The target is the bacterial putative sugar phosphate isomerase ywlF.

Target sequence: MTEMTVVIGSDHAGFAMKEQICRYLQEKGYTVEDVGCQGTASCDYPDFALAVGEKIRSGQCRWGILICGSGVGMAIAVNKVPGVRAANVFDPAIAALAREHNDANVLTLGARFLSLAQACQIVEKFITTAFAGDRHARRVQKIAEIEQKFC

Starting minibinder: MSEEARAAVEGLRYYDEATEAALELLSMLDEEADIEFEYLLYRLLDQAFEEAKRETGGEVSFSEFIELSEPIDREIQEIKRRAREARERRRAA

Computed backbone of the complex, before any changes:
């Protein structure tokens, strides 16, 4: 059930791409929660990173997607939310690795540097690739331990 | 998707319209033009997809349509990249 749930957010630079990714995911059968922003008027990306991060941390949604100009600021902000493992990705091969090796649960995208087709390929690879487990589970646990040291 | 549906999608005017929009926005000198261009591009994409659905009797999916449009989308991104670099050079001068 929750495997088919996505929360998505963007700032103004990512808004247009976000709308199209929502349509793409809905066609694929995902339940998509759009936390904003709602237009091209300037807005502050950390607000939407927080909203996505909360939904991922609480378990309300399985996957998070955040879009801004470069995706970098979104990754920085949302990674402050404990339990979030966000990856800023420009290549579908890296999307697979983020899942396989890092058990990433949030994807960040740079609208200024990706075409819509590229973004959709990255999203598809991210949400369809399983975590590999094994030695990678130990390393992910060490990331969680780092978080615990500073709470 | 059938070969007839693919041919119908590839024949749509979307490619020409998207390219025309990109060139029009290239004359602009600010980053707000990039955002407005994305808005225009995606509105044109929506219109083209609805037309493709009508012409193929509903056969083409949105994801298939996006895949078929990828070559022109890549060209548009390259044009945008060049415009961005030109704007940076002008500001530096």
């Amino acid at each position: 059930m929750t495997e088919m749930t996505v929360v998505i957010g963007s700032d103004h630079a990512g808004f247009a791409m976000k709308e199209q990714i929502c349509r793409y995911l809905q066609e694929k059968g995902y339940t998509v929660e759009d936390v904003g922003c709602q237009g091209t008027a300037s807005c502050d990306y950390p607000d939407f990173a927080l909203a996505v991060g909360e939904k991922i941390r609480s378990g309300q949604c399985r996957w998070g997607i955040l879009i801004c100009g470069s995706g970098v600021g979104m990754a920085i902000a949302v990674n402050k939310v404990p339990g979030v493992r966000a990856a800023n990705v420009f290549d579908p091969a890296i999307a697979a690795l983020a899942r396989e090796h890092n058990d990433a649960n949030v994807l960040t995208l740079g609208a200024r540097f990706l075409s819509l087709a590229q973004a959709c390929q990255i999203v598809e690879k991210f949400i369809t690739t399983a975590f590999a487990g094994d030695r990678h589970a130990r390393r992910v646990q060490k990331i969680a331990e780092i978080e615990q040291k500073f709470c | 998707m059938s070969e007839e549906a693919r041919a119908a999608v590839e024949g749509l005017r979307y490619y020409d319209e998207a390219t025309e929009a990109a060139l029009e926005l290239l004359s602009m000198l600010d980053e707000e033009a990039d955002i407005e261009f994305e808005y225009l591009l995606y509105r044109l994409l929506d219109q083209a997809f609805e037309e493709a659905k009508r012409e193929t009797g509903g056969e083409v999916s949105f994801s298939e349509f996006i895949e078929l449009s990828e070559p022109i989308d890549r060209e548009i991104q390259e044009i945008k990249r060049r415009a961005r670099e030109a704007r940076e050079r002008r500001r530096a001068a």

Nothing here was measured experimentally; all structures and binding effects are computational predictions.

The first mutant tries Y39F and F49I, and predicted binding drops. In the starting binder, Tyr39 rests against target Phe15 and Thr40, and Phe49 against target Arg23. The mutant cannot be placed reliably on the target, so neither the missing hydroxyl nor the missing ring can be singled out. The start remains the parent sequence.

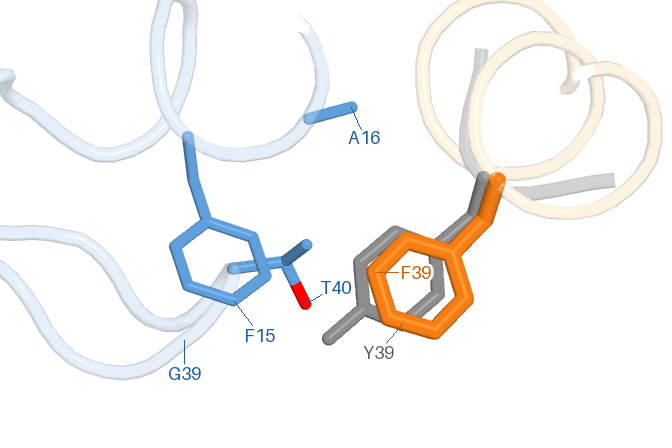
Binder Y39F near target Phe15 and Thr40, with the old side chain gray, the new one orange and target residues blue. Here and below, any dashes link polar atoms that lie close in one sampled model; the text counts only contacts that most of the models share.

Under S61A, F62M, I66V and E70R, the interface is expected to weaken. The parent's Phe62 lies against target Arg23 and Tyr24, its Ile66 against target Leu116 and Ala117, and its Glu70 against that same alanine. Reduced packing or the charge reversal could be responsible, but no dependable binding geometry emerges, and the replacements are dropped.

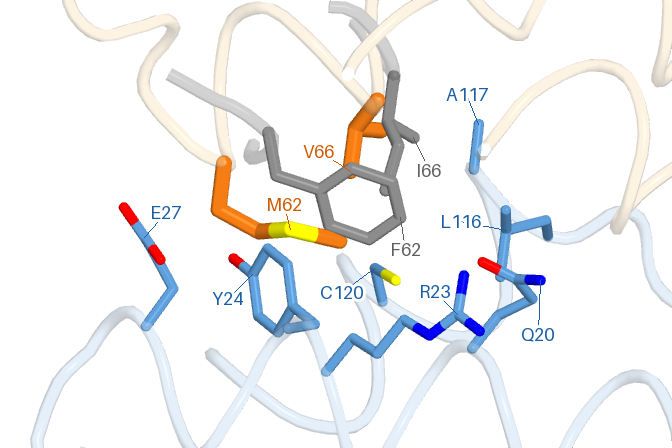
Binder F62M and I66V near target Arg23, Tyr24, Leu116 and Ala117.

For I35T with E38N, the computed result is a gain in binding over the parent sequence. Binder Ile35 leans on target Thr40, whereas Thr35 only grazes target His12 and Ala13 in this model. Binder Asn38 brushes target Ala13, Ala16 and Ala111, where the glutamate just reached Ala16. Removing a charge beside these alanines may help, though such light contacts explain little. Both replacements are kept.

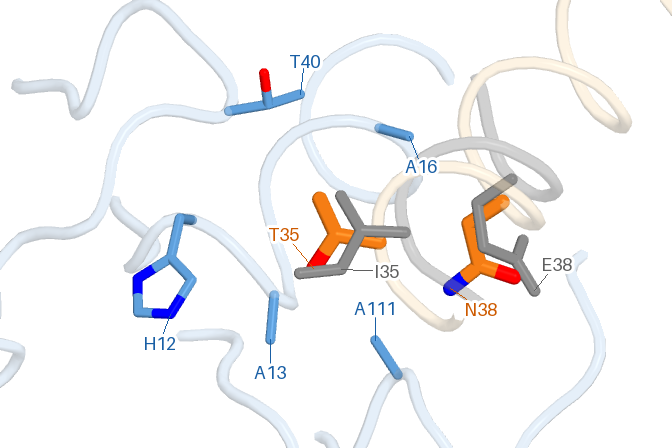
Binder I35T and E38N near target His12, Ala13, Ala16 and Thr40.

Set against the new parent sequence, the N38Y and S61K mutant is far inferior in predicted binding. The parent's Ser61 only skims target Glu27, and its Asn38 faces the target's alanines, where a tyrosine ring may not fit. Without a reliable model of the complex this remains a guess, and neither replacement stays.

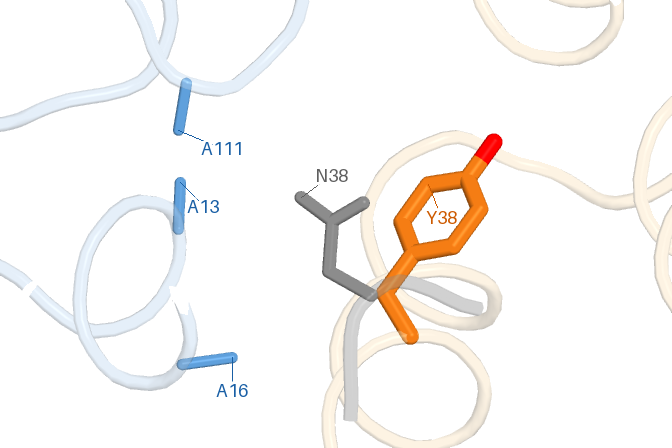
Binder N38Y near target Ala13, Ala16 and Ala111.

Under Q77L and K80R, predicted affinity goes up. Binder Gln77 touches target Leu114 and Ser115, while Leu77 settles against target Phe113 and Leu114, a plausible hydrophobic match. Binder Lys80 makes only glancing contact, and Arg80 puts its positive charge close to target Arg112, which is no obvious advantage. The effects cannot be separated, and both replacements enter the parent sequence.

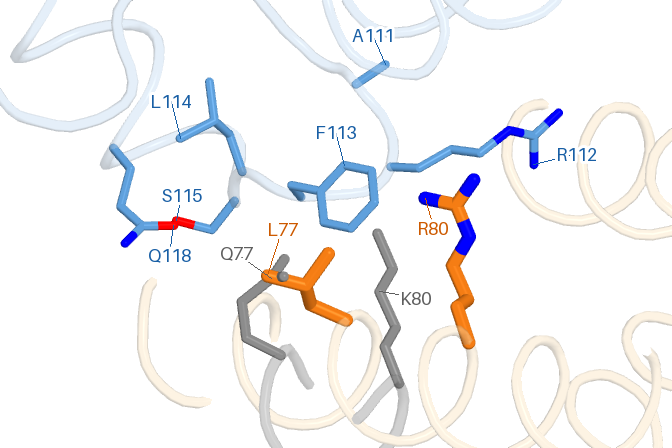
Binder Q77L and K80R near target Arg112, Phe113 and Leu114.

The next mutant tries D34E and D46S, and binding drops in the model. Binder Asp34 forms a salt bridge with target Arg112, but the longer Glu34 finds no stable partner, and binder Glu31 pairs with the arginine instead. Binder Ser46 keeps the aspartate's hydrogen bond to target Gln20 but loses its salt bridge to target Arg23. Either change might contribute, and the parent sequence stands.

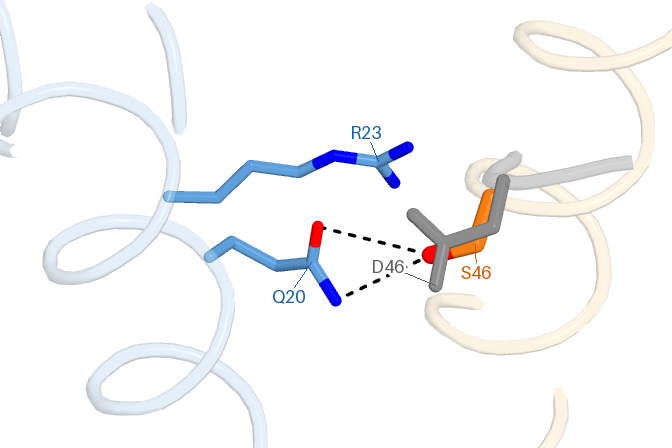
Binder D46S near target Gln20 and Arg23.

With T35I, Y42Q, F62Y and R80K, the modelled interface becomes weaker. In the current parent, Thr35 touches target Thr40 and hydrogen-bonds to target Arg112, a bond that isoleucine's side chain cannot make. Binder Tyr42 spans target Ala16, Met17, Gln20 and Leu116, whereas glutamine misses Met17 and Leu116. These losses seem likelier causes than binder Tyr62, which preserves the phenylalanine's contacts; binder Lys80 has no lasting partner. Nothing is carried forward.

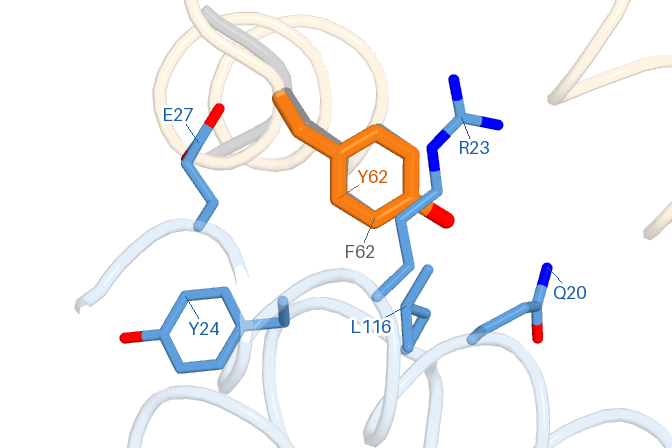
Binder F62Y near target Arg23, Tyr24 and Glu27.

For Y14P with D46S, the predicted result is a loss of binding relative to the parent sequence. Binder Ser46 again holds target Gln20 while giving up Arg23. Binder position 14 makes no sustained target contact with either residue, but proline could disrupt its helix. The mutant is set aside.

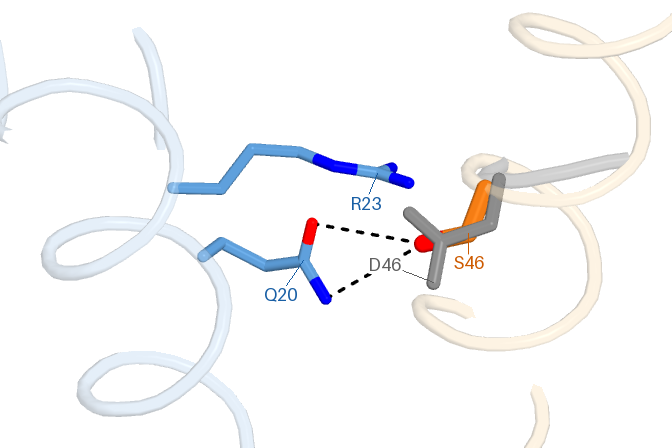
Binder D46S beside target Gln20 and Arg23.

Compared with the parent sequence, the T19R, L29Y, L45Y and D46S mutant shows superior computed binding. Binder Tyr45 lies against target Leu116, which the leucine scarcely reached. Binder Tyr29 now grazes target Arg112, while binder Arg19 stays out of contact. The binder's Phe62 also gains packing with target Gln20, and its Arg80 with target Arg112. This broader packing may outweigh the salt bridge lost at position 46. All four replacements are kept, though the serine may simply be tolerated.

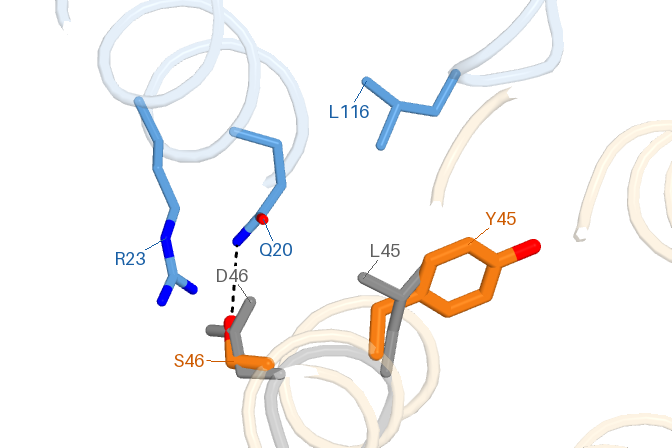
Binder D46S and L45Y near target Gln20, Arg23 and Leu116.

Under D34E and I66V, expected affinity goes down. Binder Glu34 touches target Arg112 without the aspartate's salt bridge, and the backbone hydrogen bond between binder Glu31 and that arginine disappears. Binder Val66 still reaches target Leu116 and Ala117, so suspicion falls more on position 34. Both replacements are discarded.

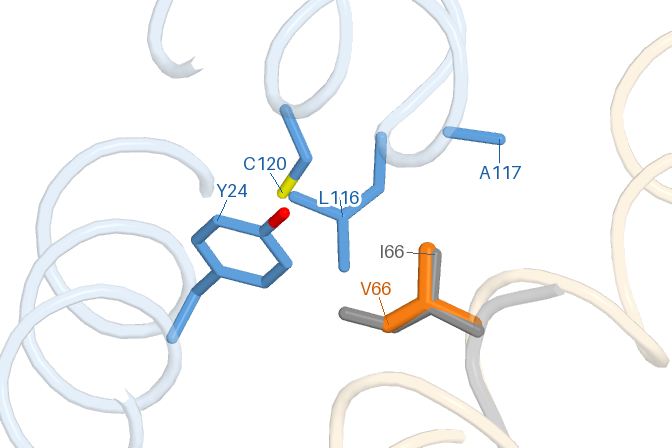
Binder I66V near target Leu116 and Ala117.

Another mutant tries E31V, S46R, E70L and R80D, and predicted binding drops sharply. In the parent, Glu31 and Arg80 engage target Arg112, with Arg80 also hydrogen-bonding to the backbone of target Ala111. Binder Ser46 bonds to target Gln20, and binder Glu70 rests on target Ala117. Every replacement alters charge at a contact, and no credible placement remains to show which matters. The parent sequence is retained.

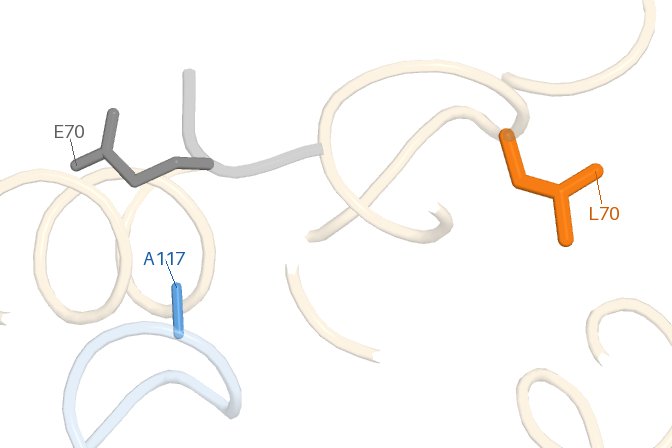
Binder E70L near target Ala117, with the mutant laid onto the parent's pose.

Under D34E and E55R, the interface is predicted to become weaker. Binder Glu34 keeps the salt bridge to target Arg112 this time, but binder Glu31 and Thr35 lose their hydrogen bonds to it. Binder position 55 has no stable target contact either way, which suggests that the longer acid disturbs the arrangement around the arginine. Neither is adopted.

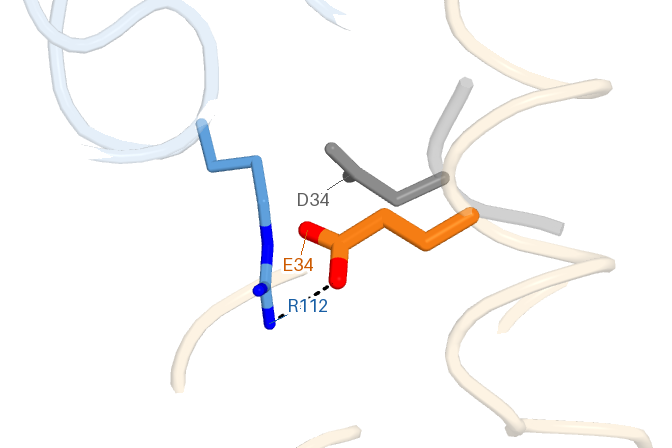
Binder D34E near target Arg112.

For E20R with D34E, the computed result is a large loss of binding. Binder Glu34 still pairs with target Arg112, but binder Arg80 loses its hydrogen bond to target Ala111. Binder position 20 stays off the interface, so the contacts hardly account for the size of the loss. The parent sequence is unchanged.

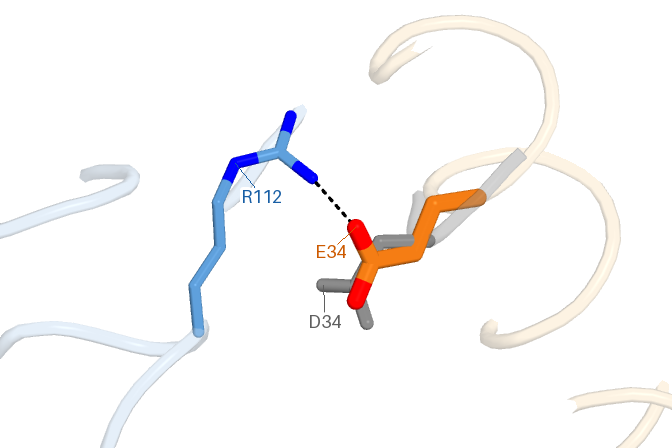
Binder D34E beside target Arg112.

Set against the parent sequence, the Y42M and D73T mutant is far inferior in modelled binding. Binder Met42 lacks the tyrosine's contacts with target Met17 and Leu116. Binder Asp73 sits against target Ser115 and hydrogen-bonds to the backbone of target Ala117, while threonine merely brushes Ser115. Binder Glu31 also loses its bond to target Arg112. These losses probably add up, and the mutant is dropped.

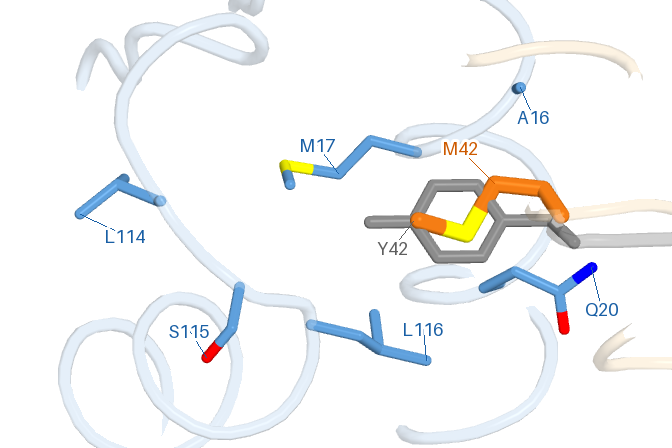
Binder Y42M near target Ala16, Met17, Gln20 and Leu116.

Under Y42F, E55A, L77N and R80K, predicted affinity goes down steeply. Binder Phe42 picks up target Glu19 but loses Met17 and Leu116, hinting that a ring alone is insufficient. Binder Asn77 leaves target Phe113 and Leu114 for the polar Ser115 and Gln118, and binder Lys80 loses the bond to target Ala111. Hydrogen bonds from binder Glu31, Thr35 and Ser46 vanish too, so no single cause stands out. None of the replacements is kept.

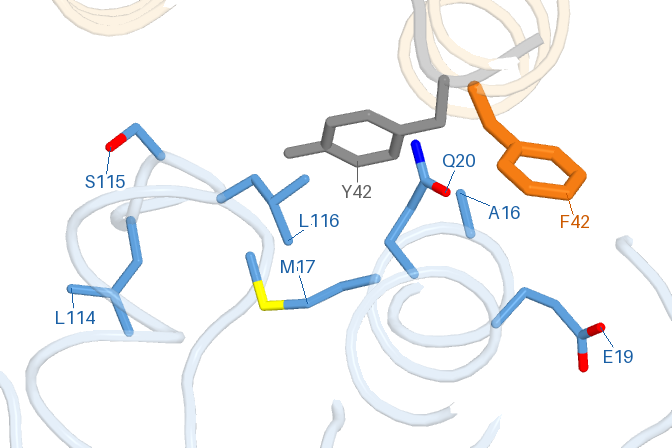
Binder Y42F near target Ala16, Met17, Glu19, Gln20 and Leu116.

The best design carries T19R, L29Y, I35T, E38N, L45Y, D46S, Q77L and K80R. Its interface is confidently modelled, and it is predicted to bind far better than the start.

Final sequence: MSEEARAAVEGLRYYDEAREAALELLSMYDEEADTEFNYLLYRLYSQAFEEAKRETGGEVSFSEFIELSEPIDREILEIRRRAREARERRRAA

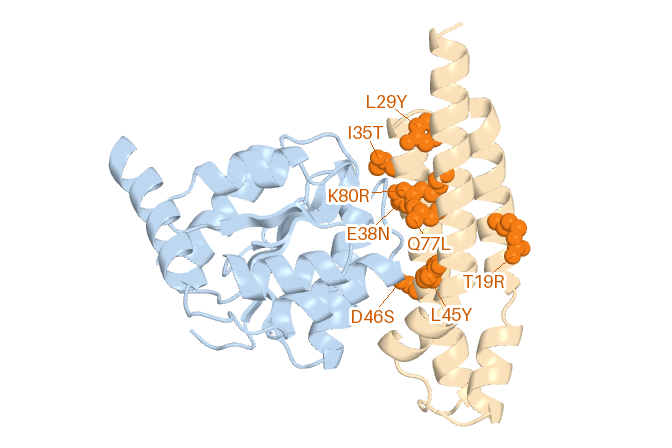
The final complex, with the target pale blue, the binder pale orange and side chains that differ from the start as orange spheres.

The predictions favor two binder helices presenting aromatic and aliphatic side chains. Binder Tyr42 covers target Ala16, Met17, Gln20 and Leu116, with binder Tyr45 and Ile66 also meeting Leu116. Binder Tyr39 lies on target Phe15 and Thr40, binder Phe49 and Phe62 on target Arg23, and binder Leu77 on target Phe113 and Leu114.

They also favor a polar network around target Arg112, built from binder Glu31, the short acid Asp34, the hydroxyl-bearing Thr35, and Arg80 and Arg84, which reach the target backbone. Binder Asp73 bonds to the backbone of target Ala117, binder Glu50 pairs with target Arg23, and binder Ser63 bonds to target Glu27. A small polar residue at binder position 46 can suffice for target Gln20.

The predictions argue against lengthening binder Asp34 to glutamate, replacing Tyr42, shrinking Ile66, adding bulk at position 38 or putting proline in a helix. Each of these was tried only alongside other replacements, so all remain inferences.